The target is the thiamine biosynthesis protein ThiS from Actinomycetes.

Target sequence (residues named without a prefix): MMIVVNGDRTVLPDETTVAGVLGVLGLPGRGIAVAVDGAVVSRRDWHSPLLDGAEVEILTAVQGG

Starting antibody Fv (heavy chain H:, light chain L:, each numbered sequentially): VH: QVQLVQSGAEVKKPGSSVKVSCKASGGTISGYAVSWVRQAPGQGLEWMGWIIPAIDMTNYAQKFQGRVIITADESSNTAYMELNSLKSEDTAVYYCAKVNPYDYDSSGRWVRTYTYIWGQGTMVTVSS VL: DIVLTQTPLSLPVSLGDQASISCRSSQSLDPIIANMYLHWYLQKPGQSPKLLIYKASNRASGVPDRFSGSGSGTDFTLKISRVEAEDLGVYFCSQRLKSFRLTFGAGTKLELK

Modelled complex:
Amino acid sequence: MMIVVNGDRTVLPDETTVAGVLGVLGLPGRGIAVAVDGAVVSRRDWHSPLLDGAEVEILTAVQGG
Amino acid sequence: QVQLVQSGAEVKKPGSSVKVSCKASGGTISGYAVSWVRQAPGQGLEWMGWIIPAIDMTNYAQKFQGRVIITADESSNTAYMELNSLKSEDTAVYYCAKVNPYDYDSSGRWVRTYTYIWGQGTMVTVSS
Amino acid sequence: DIVLTQTPLSLPVSLGDQASISCRSSQSLDPIIANMYLHWYLQKPGQSPKLLIYKASNRASGVPDRFSGSGSGTDFTLKISRVEAEDLGVYFCSQRLKSFRLTFGAGTKLELK
């Protein structure tokens, strides 16, 4: 399937999850938030499969302050 | 269907602050980026920043950094934009806009649009 | 930041004319990604912007087929095959960038000669 990750086109296996995308990119789960199709996905839902054409936005947490 | 309704027009003096509200109905703003965009009379659209209420994350345009504060109250499904140290050049219509990732196309299919739902706008006039 | 440059800024027309409006991005993005986030809006006096074309070339619901969008990468065009009175107003291109940031062209005022 083709998805968009932070504005970049990415080809991944079908049924790849949010957690799978983070794993492919070598990103830790801490200190980030993930939005899919403009909506934040809670960490407990990171194991749900992405759909073809999904927009994934990986956001760094803003420090308080 | 989500609708965004903004607070009424305001007249402010230079040096003061304004806080505009944007209340959503027909759906939650909690997990979505809610942007604020302004338009001075006869001018183009200018993005100011956004908030994602569920994670209390903000992102501001460089021009407004230090003067704008974007907040949200999830219990009232409302976003707010506060602009401080007002000047006459801040006279504008201020819009909120929520990410709308899907809509119907001309054939009636439910498709990704990656667009926004807009509030009606709030006129803020800054004058002596 | 990406700058969108619209030309012309003012476009005087007679009813029935063809009209063509250009939007140029200051940065080259992947053409597929650039098109996914490039939209056109029409704003009539006293109203909020209304979506006209999404993803560079797709008409929004209820938009007449005299409107068409084209282009890719850095250069995008909105065309109106036969201008009607209801088409008068200001046209904006917009592009959503990474991290949900937005940028807009300065607008093109479509007005009667």

All structures and binding effects here are computed predictions, not measurements.

Step 1. After the L:F100→W mutation, does predicted binding go down?

Result: No, it stays about level. In CDR-L3, phenylalanine lies against A35, G38 and E57. Tryptophan trades G38 for L59 and hydrogen-bonds to E57, but the pose shifts and CDR-H3 loses backbone hydrogen bonds to D52 and G53. Gains and losses seem to cancel, and the parent sequence stays.

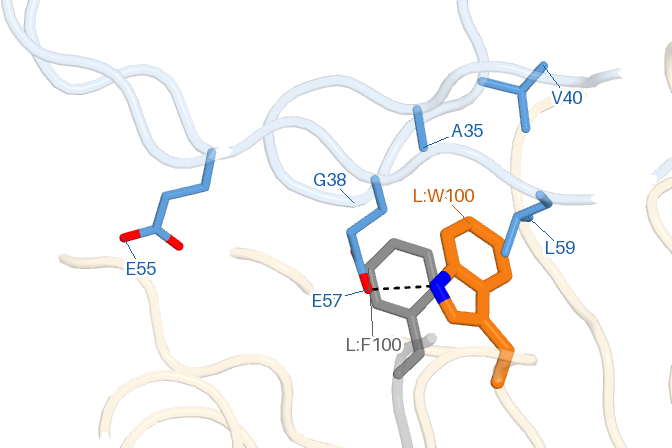
L:F100→W near A35, G38, E57 and L59, with the old side chain gray, the new one orange and target residues blue. The close-ups each come from a single predicted structure, whose polar contacts are dashed; the discussion ignores those that don't recur across predictions.

Step 2. Is it correct to say that H:G31→I/H:N59→R outperforms the parent sequence in predicted binding?

Result: Correct, by a large margin. In CDR-H1, isoleucine keeps glycine's backbone hydrogen bond with V40 and adds nonpolar contact with A39. In CDR-H2, asparagine had no lasting partner, whereas the longer arginine reaches Q63 and hydrogen-bonds to the T60 backbone. Either could contribute, and both are carried forward.

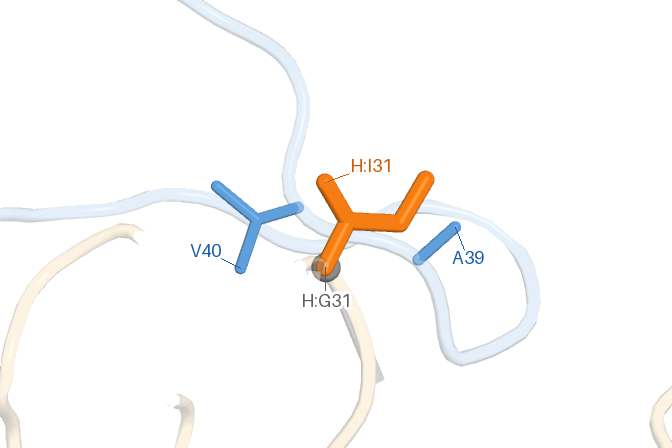
H:G31→I beside A39 and V40.

Step 3. True or false: H:R59→T strengthens predicted binding.

Result: False; it gets weaker. Threonine loses both T60 and Q63, probably because it is too short to reach them. Arginine stays.

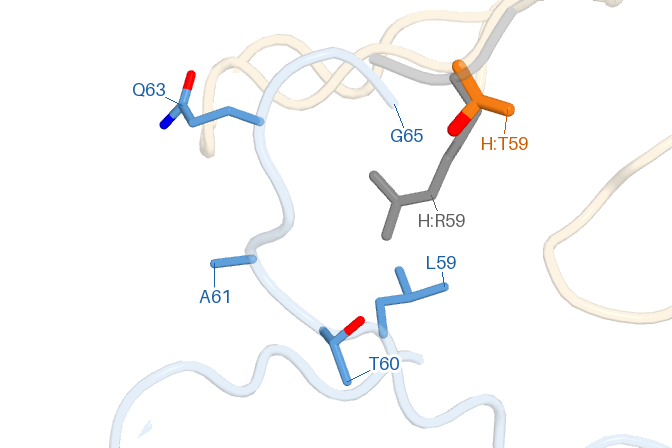
H:R59→T near T60 and Q63.

Step 4. After H:P101→T/L:I33→V/L:S99→A, does predicted binding go down?

Result: No, it goes up. In CDR-H3, proline only grazed D37, while threonine, which can donate a hydrogen bond, rests against it and bonds to its backbone. In CDR-L1, valine keeps isoleucine's contacts with V4 and G7 but here loses R9. L:A99 preserves serine's backbone bond to E57. The threonine bond may explain the gain, but it is not isolated. All three mutations join the parent sequence.

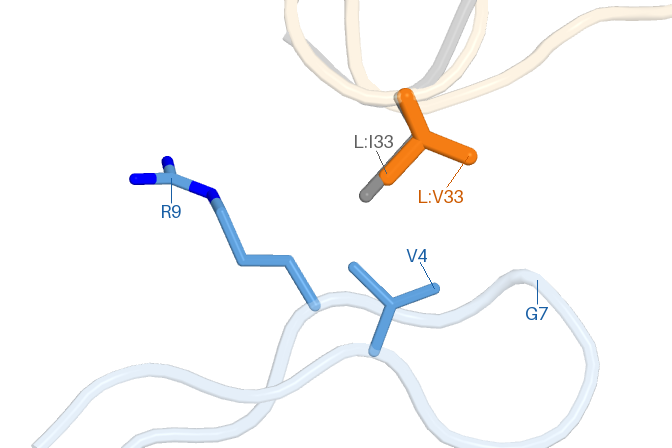
L:I33→V beside V4, G7 and R9.

Step 5. Is it correct to say that H:Y114→R outperforms the parent sequence in predicted binding?

Result: Incorrect; the two are on par. This CDR-H3 arginine keeps tyrosine's bond to the G53 backbone and turns contact with E55 into a salt bridge. E55 already pairs with L:R96, so another positive charge may add little. Tyrosine stays.

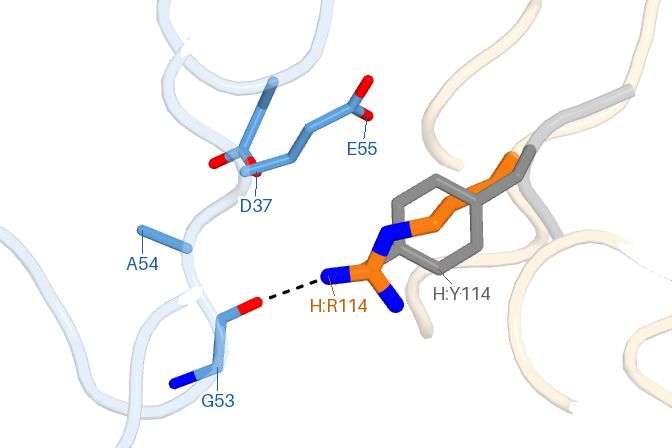
H:Y114→R near G53 and E55.

Step 6. True or false: L:F100→Y strengthens predicted binding.

Result: True, it improves. The ring still lies against A35, G38 and E57, though no longer L59, and gains hydrogen bonds to E55 and the G38 backbone. The hydroxyl seems to find partners without needing tryptophan's bulk. This becomes the parent sequence.

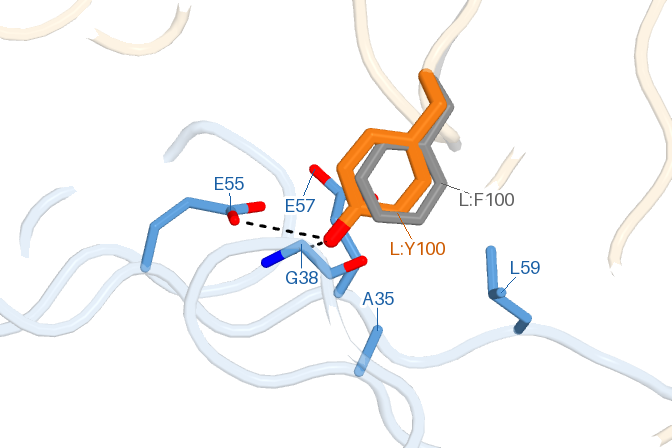
L:F100→Y among A35, G38, E55 and E57.

Step 7. After the H:W50→A mutation, does predicted binding go down?

Result: Yes, sharply. This CDR-H2 tryptophan only brushes L59, so losing that contact explains little. However, H:I52 also loses V40 and H:R59 loses its T60 bond, suggesting that the large ring holds its neighbours in place. Tryptophan stays.

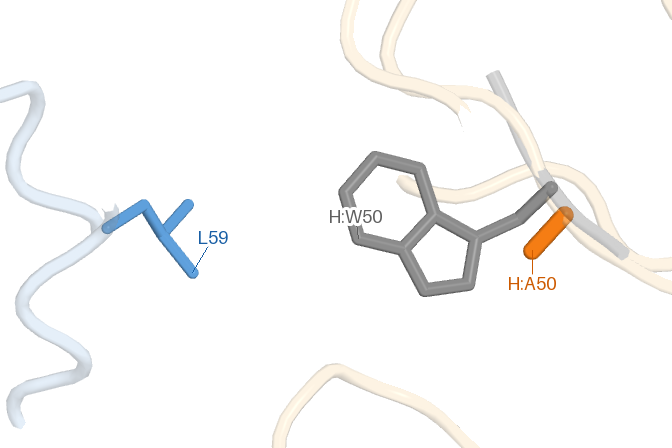
H:W50→A near L59.

Step 8. Is it correct to say that H:Y32→L outperforms the parent sequence in predicted binding?

Result: Incorrect; it falls far short. The CDR-H1 tyrosine covers G38 and A39, but leucine reaches only A39. Glycine leaves its backbone exposed, which probably suits a flat ring better than a branched chain. The mutation is dropped.

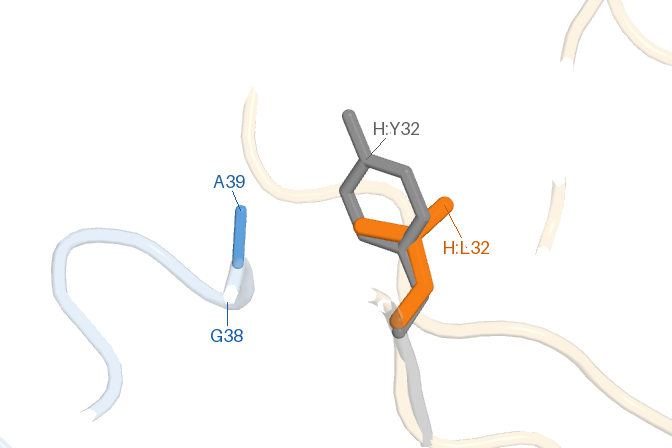
H:Y32→L beside G38 and A39.

Step 9. True or false: H:I31→G strengthens predicted binding.

Result: False; it weakens. Returning to glycine keeps the backbone bond with V40 but gives up A39. This suggests that the isoleucine side chain contributes in its own right, and it stays.

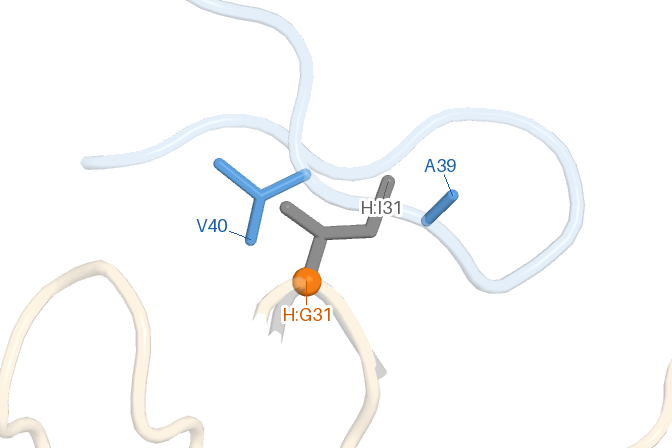
H:I31→G beside A39 and V40.

Step 10. After H:I52→A/L:D30→N/L:M36→F, does predicted binding go down?

Result: Yes, greatly, and the complex cannot be modelled reliably. In the parent sequence, H:I52 touches V40, while in CDR-L1, L:D30 forms a salt bridge with R9 and L:M36 touches V4. Shrinking the first, neutralizing the second or stiffening the third could each hurt. None is kept.

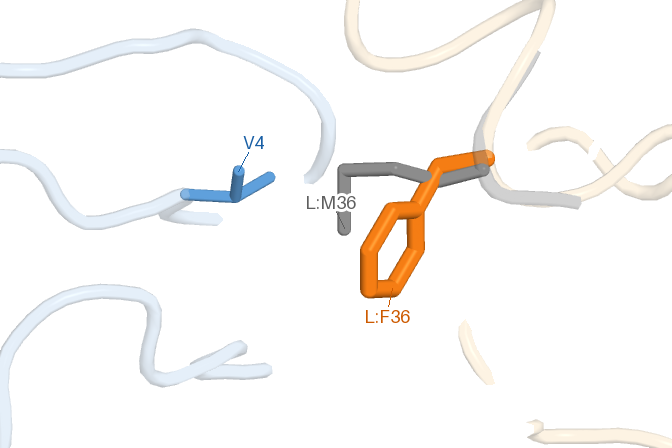
L:M36→F near V4, with the variant laid onto the earlier design's pose.

Step 11. Is it correct to say that H:Y114→F/L:Y100→G outperforms the parent sequence in predicted binding?

Result: Incorrect; it does far worse. H:F114 still touches E55 and adds D37, whereas L:G100 forfeits all of tyrosine's packing and both hydrogen bonds. The missing ring is the likelier cause, though the pair is not separated. Both tyrosines stay.

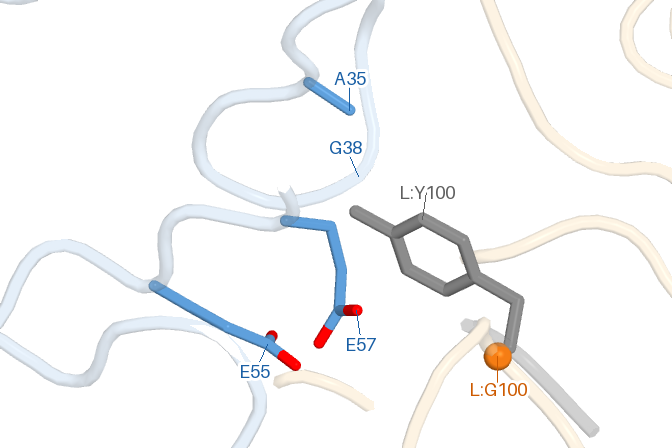
L:Y100→G near A35, G38, E55 and E57.

Step 12. True or false: H:Y102→D/L:I32→E/L:R96→H strengthens predicted binding.

Result: False; it gets much weaker, leaving no trustworthy pose. H:Y102 had hydrogen-bonded to D37, which an aspartate might repel. L:I32 had leaned on R9, and L:R96 had formed a salt bridge with E55 that a shorter, mostly neutral histidine is unlikely to match. Their shares in the loss are unknown, and all are discarded.

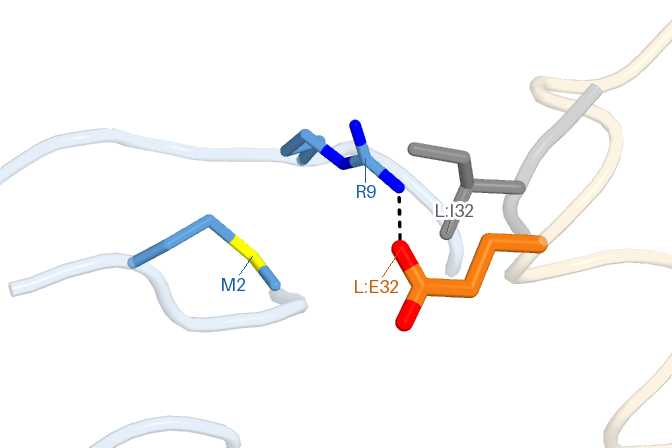
L:I32→E near M2 and R9.

Step 13. After H:Y32→K/L:I32→M, does predicted binding go down?

Result: Yes, steeply, and the binder's placement becomes uncertain. Lysine removes the ring over G38 and A39, while methionine replaces the isoleucine against R9. The leucine result in step 8 makes the lost ring a plausible cause. Neither mutation is kept.

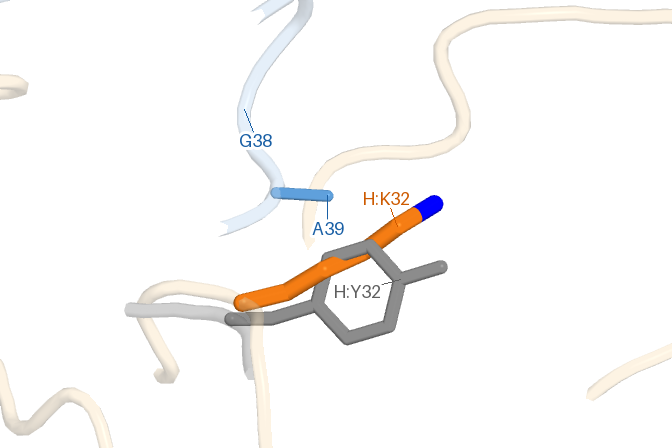
H:Y32→K near G38 and A39.

Step 14. Is it correct to say that H:M57→A/H:R112→Q outperforms the parent sequence in predicted binding?

Result: Incorrect; it trails badly. In CDR-H2, alanine loses methionine's contacts with L59 and A61. In CDR-H3, neutral glutamine only skims D37 and G53, without arginine's salt bridge to D37 or bond to the D52 backbone. H:Y102 also lets go of D37. Either site could account for the drop, and the parent sequence stands.

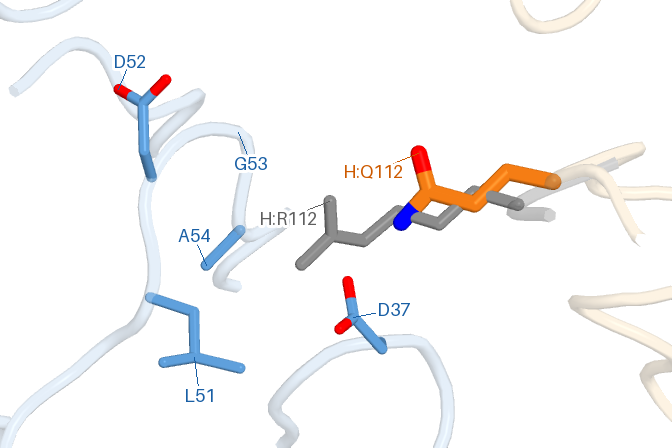
H:R112→Q near D37, D52 and G53.

Step 15. True or false: H:I52→G/H:I55→K strengthens predicted binding.

Result: False; it is far weaker, with no dependable model of the complex. Both CDR-H2 isoleucines had pressed against V40. Removing one side chain and charging the other probably dismantles this hydrophobic cluster. Both isoleucines stay.

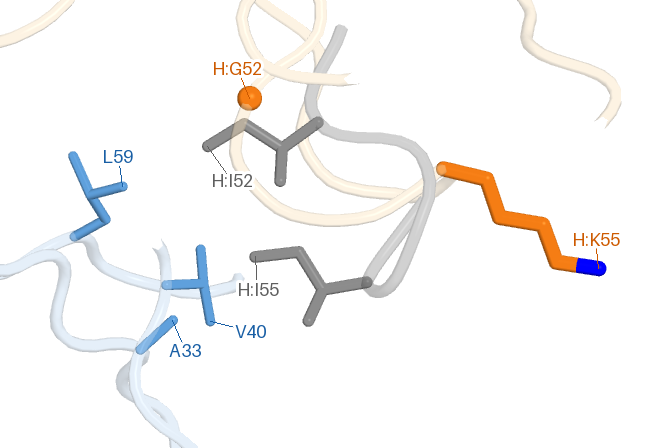
H:I52→G/H:I55→K near A33, V40 and L59, with the variant laid onto the earlier design's pose.

Step 16. After H:A33→L/H:T101→I, does predicted binding go down?

Result: Yes, by a lot. The CDR-H1 leucine, like alanine, scarcely meets G38. H:I101 touches D37 and G38 but lacks threonine's hydrogen bond. Meanwhile H:Y32 loses G38 and H:I55 loses V40, so crowding may add to the damage. Both mutations are dropped.

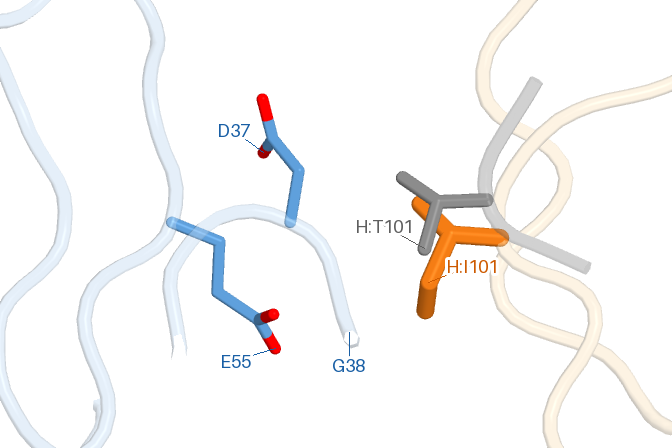
H:T101→I near D37, G38 and E55.

Step 17. Is it correct to say that L:M36→V outperforms the parent sequence in predicted binding?

Result: Incorrect; it underperforms. Methionine reaches V4, while valine has no lasting target contact. Both are nonpolar, so length seems to be what counts. Methionine stays.

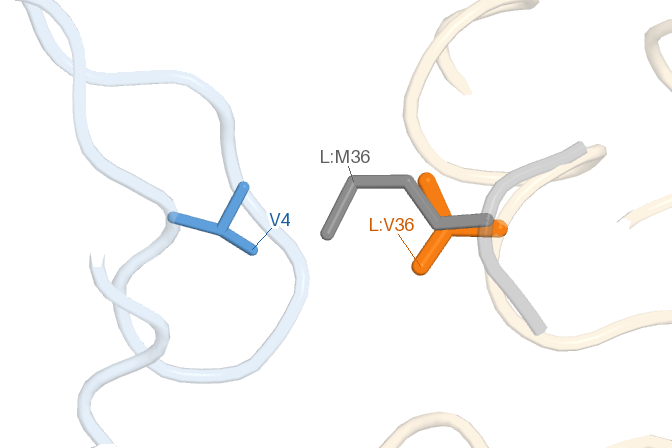
L:M36→V near V4.

Step 18. True or false: H:I31→V/H:Y114→L/L:I32→M strengthens predicted binding.

Result: False; it declines. Each new residue keeps the old contacts and adds one: H:V31 touches V40, H:L114 touches D37 and L:M32 touches M2. Yet H:Y102 no longer rests against D37, nor H:R112 against G53. Those losses may outweigh the additions, but the contacts do not settle the cause. The parent sequence is retained.

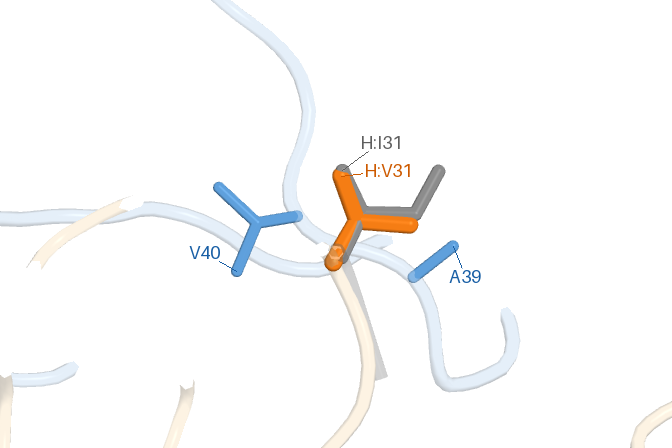
H:I31→V beside A39 and V40.

The best design comes from step 6 and carries H:G31→I/H:N59→R/H:P101→T/L:I33→V/L:S99→A/L:F100→Y. It is predicted to bind far better than the start, with a confidently modelled interface.

Final sequence: VH: QVQLVQSGAEVKKPGSSVKVSCKASGGTISIYAVSWVRQAPGQGLEWMGWIIPAIDMTRYAQKFQGRVIITADESSNTAYMELNSLKSEDTAVYYCAKVNTYDYDSSGRWVRTYTYIWGQGTMVTVSS VL: DIVLTQTPLSLPVSLGDQASISCRSSQSLDPIVANMYLHWYLQKPGQSPKLLIYKASNRASGVPDRFSGSGSGTDFTLKISRVEAEDLGVYFCSQRLKAYRLTFGAGTKLELK

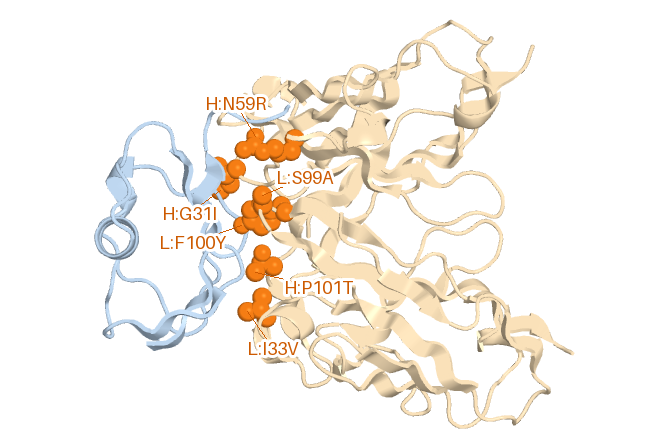
The whole final complex, with the target pale blue, the binder pale orange and side chains that differ from the start as orange spheres.

The predictions favor a binder that surrounds the target's D37–V40 loop. That means a nonpolar side chain at H:31 against A39, an aromatic ring at H:32 over G38, and hydrophobic H:I52 and H:I55 against V40, apparently supported by H:W50. Acidic D37 is met by hydrogen-bonding H:T101 and H:Y102 and positive H:R112.

Beside this loop, the predictions favor tyrosine at L:100 for both packing and hydrogen bonds, a long arginine at H:59 to reach T60, and methionine at L:36 to reach V4. The design also retains L:R96 against E55, L:D30 against R9 and H:M57 against L59, though these, like H:I52, H:I55 and the D37 partners, were changed only in combinations.

The predictions argue against shortening side chains that must reach the target, removing the rings at H:32, H:50 or L:100, and putting charge beside V40 or an acid beside D37. Extra bulk at L:100 and another positive charge near E55 bring no predicted benefit.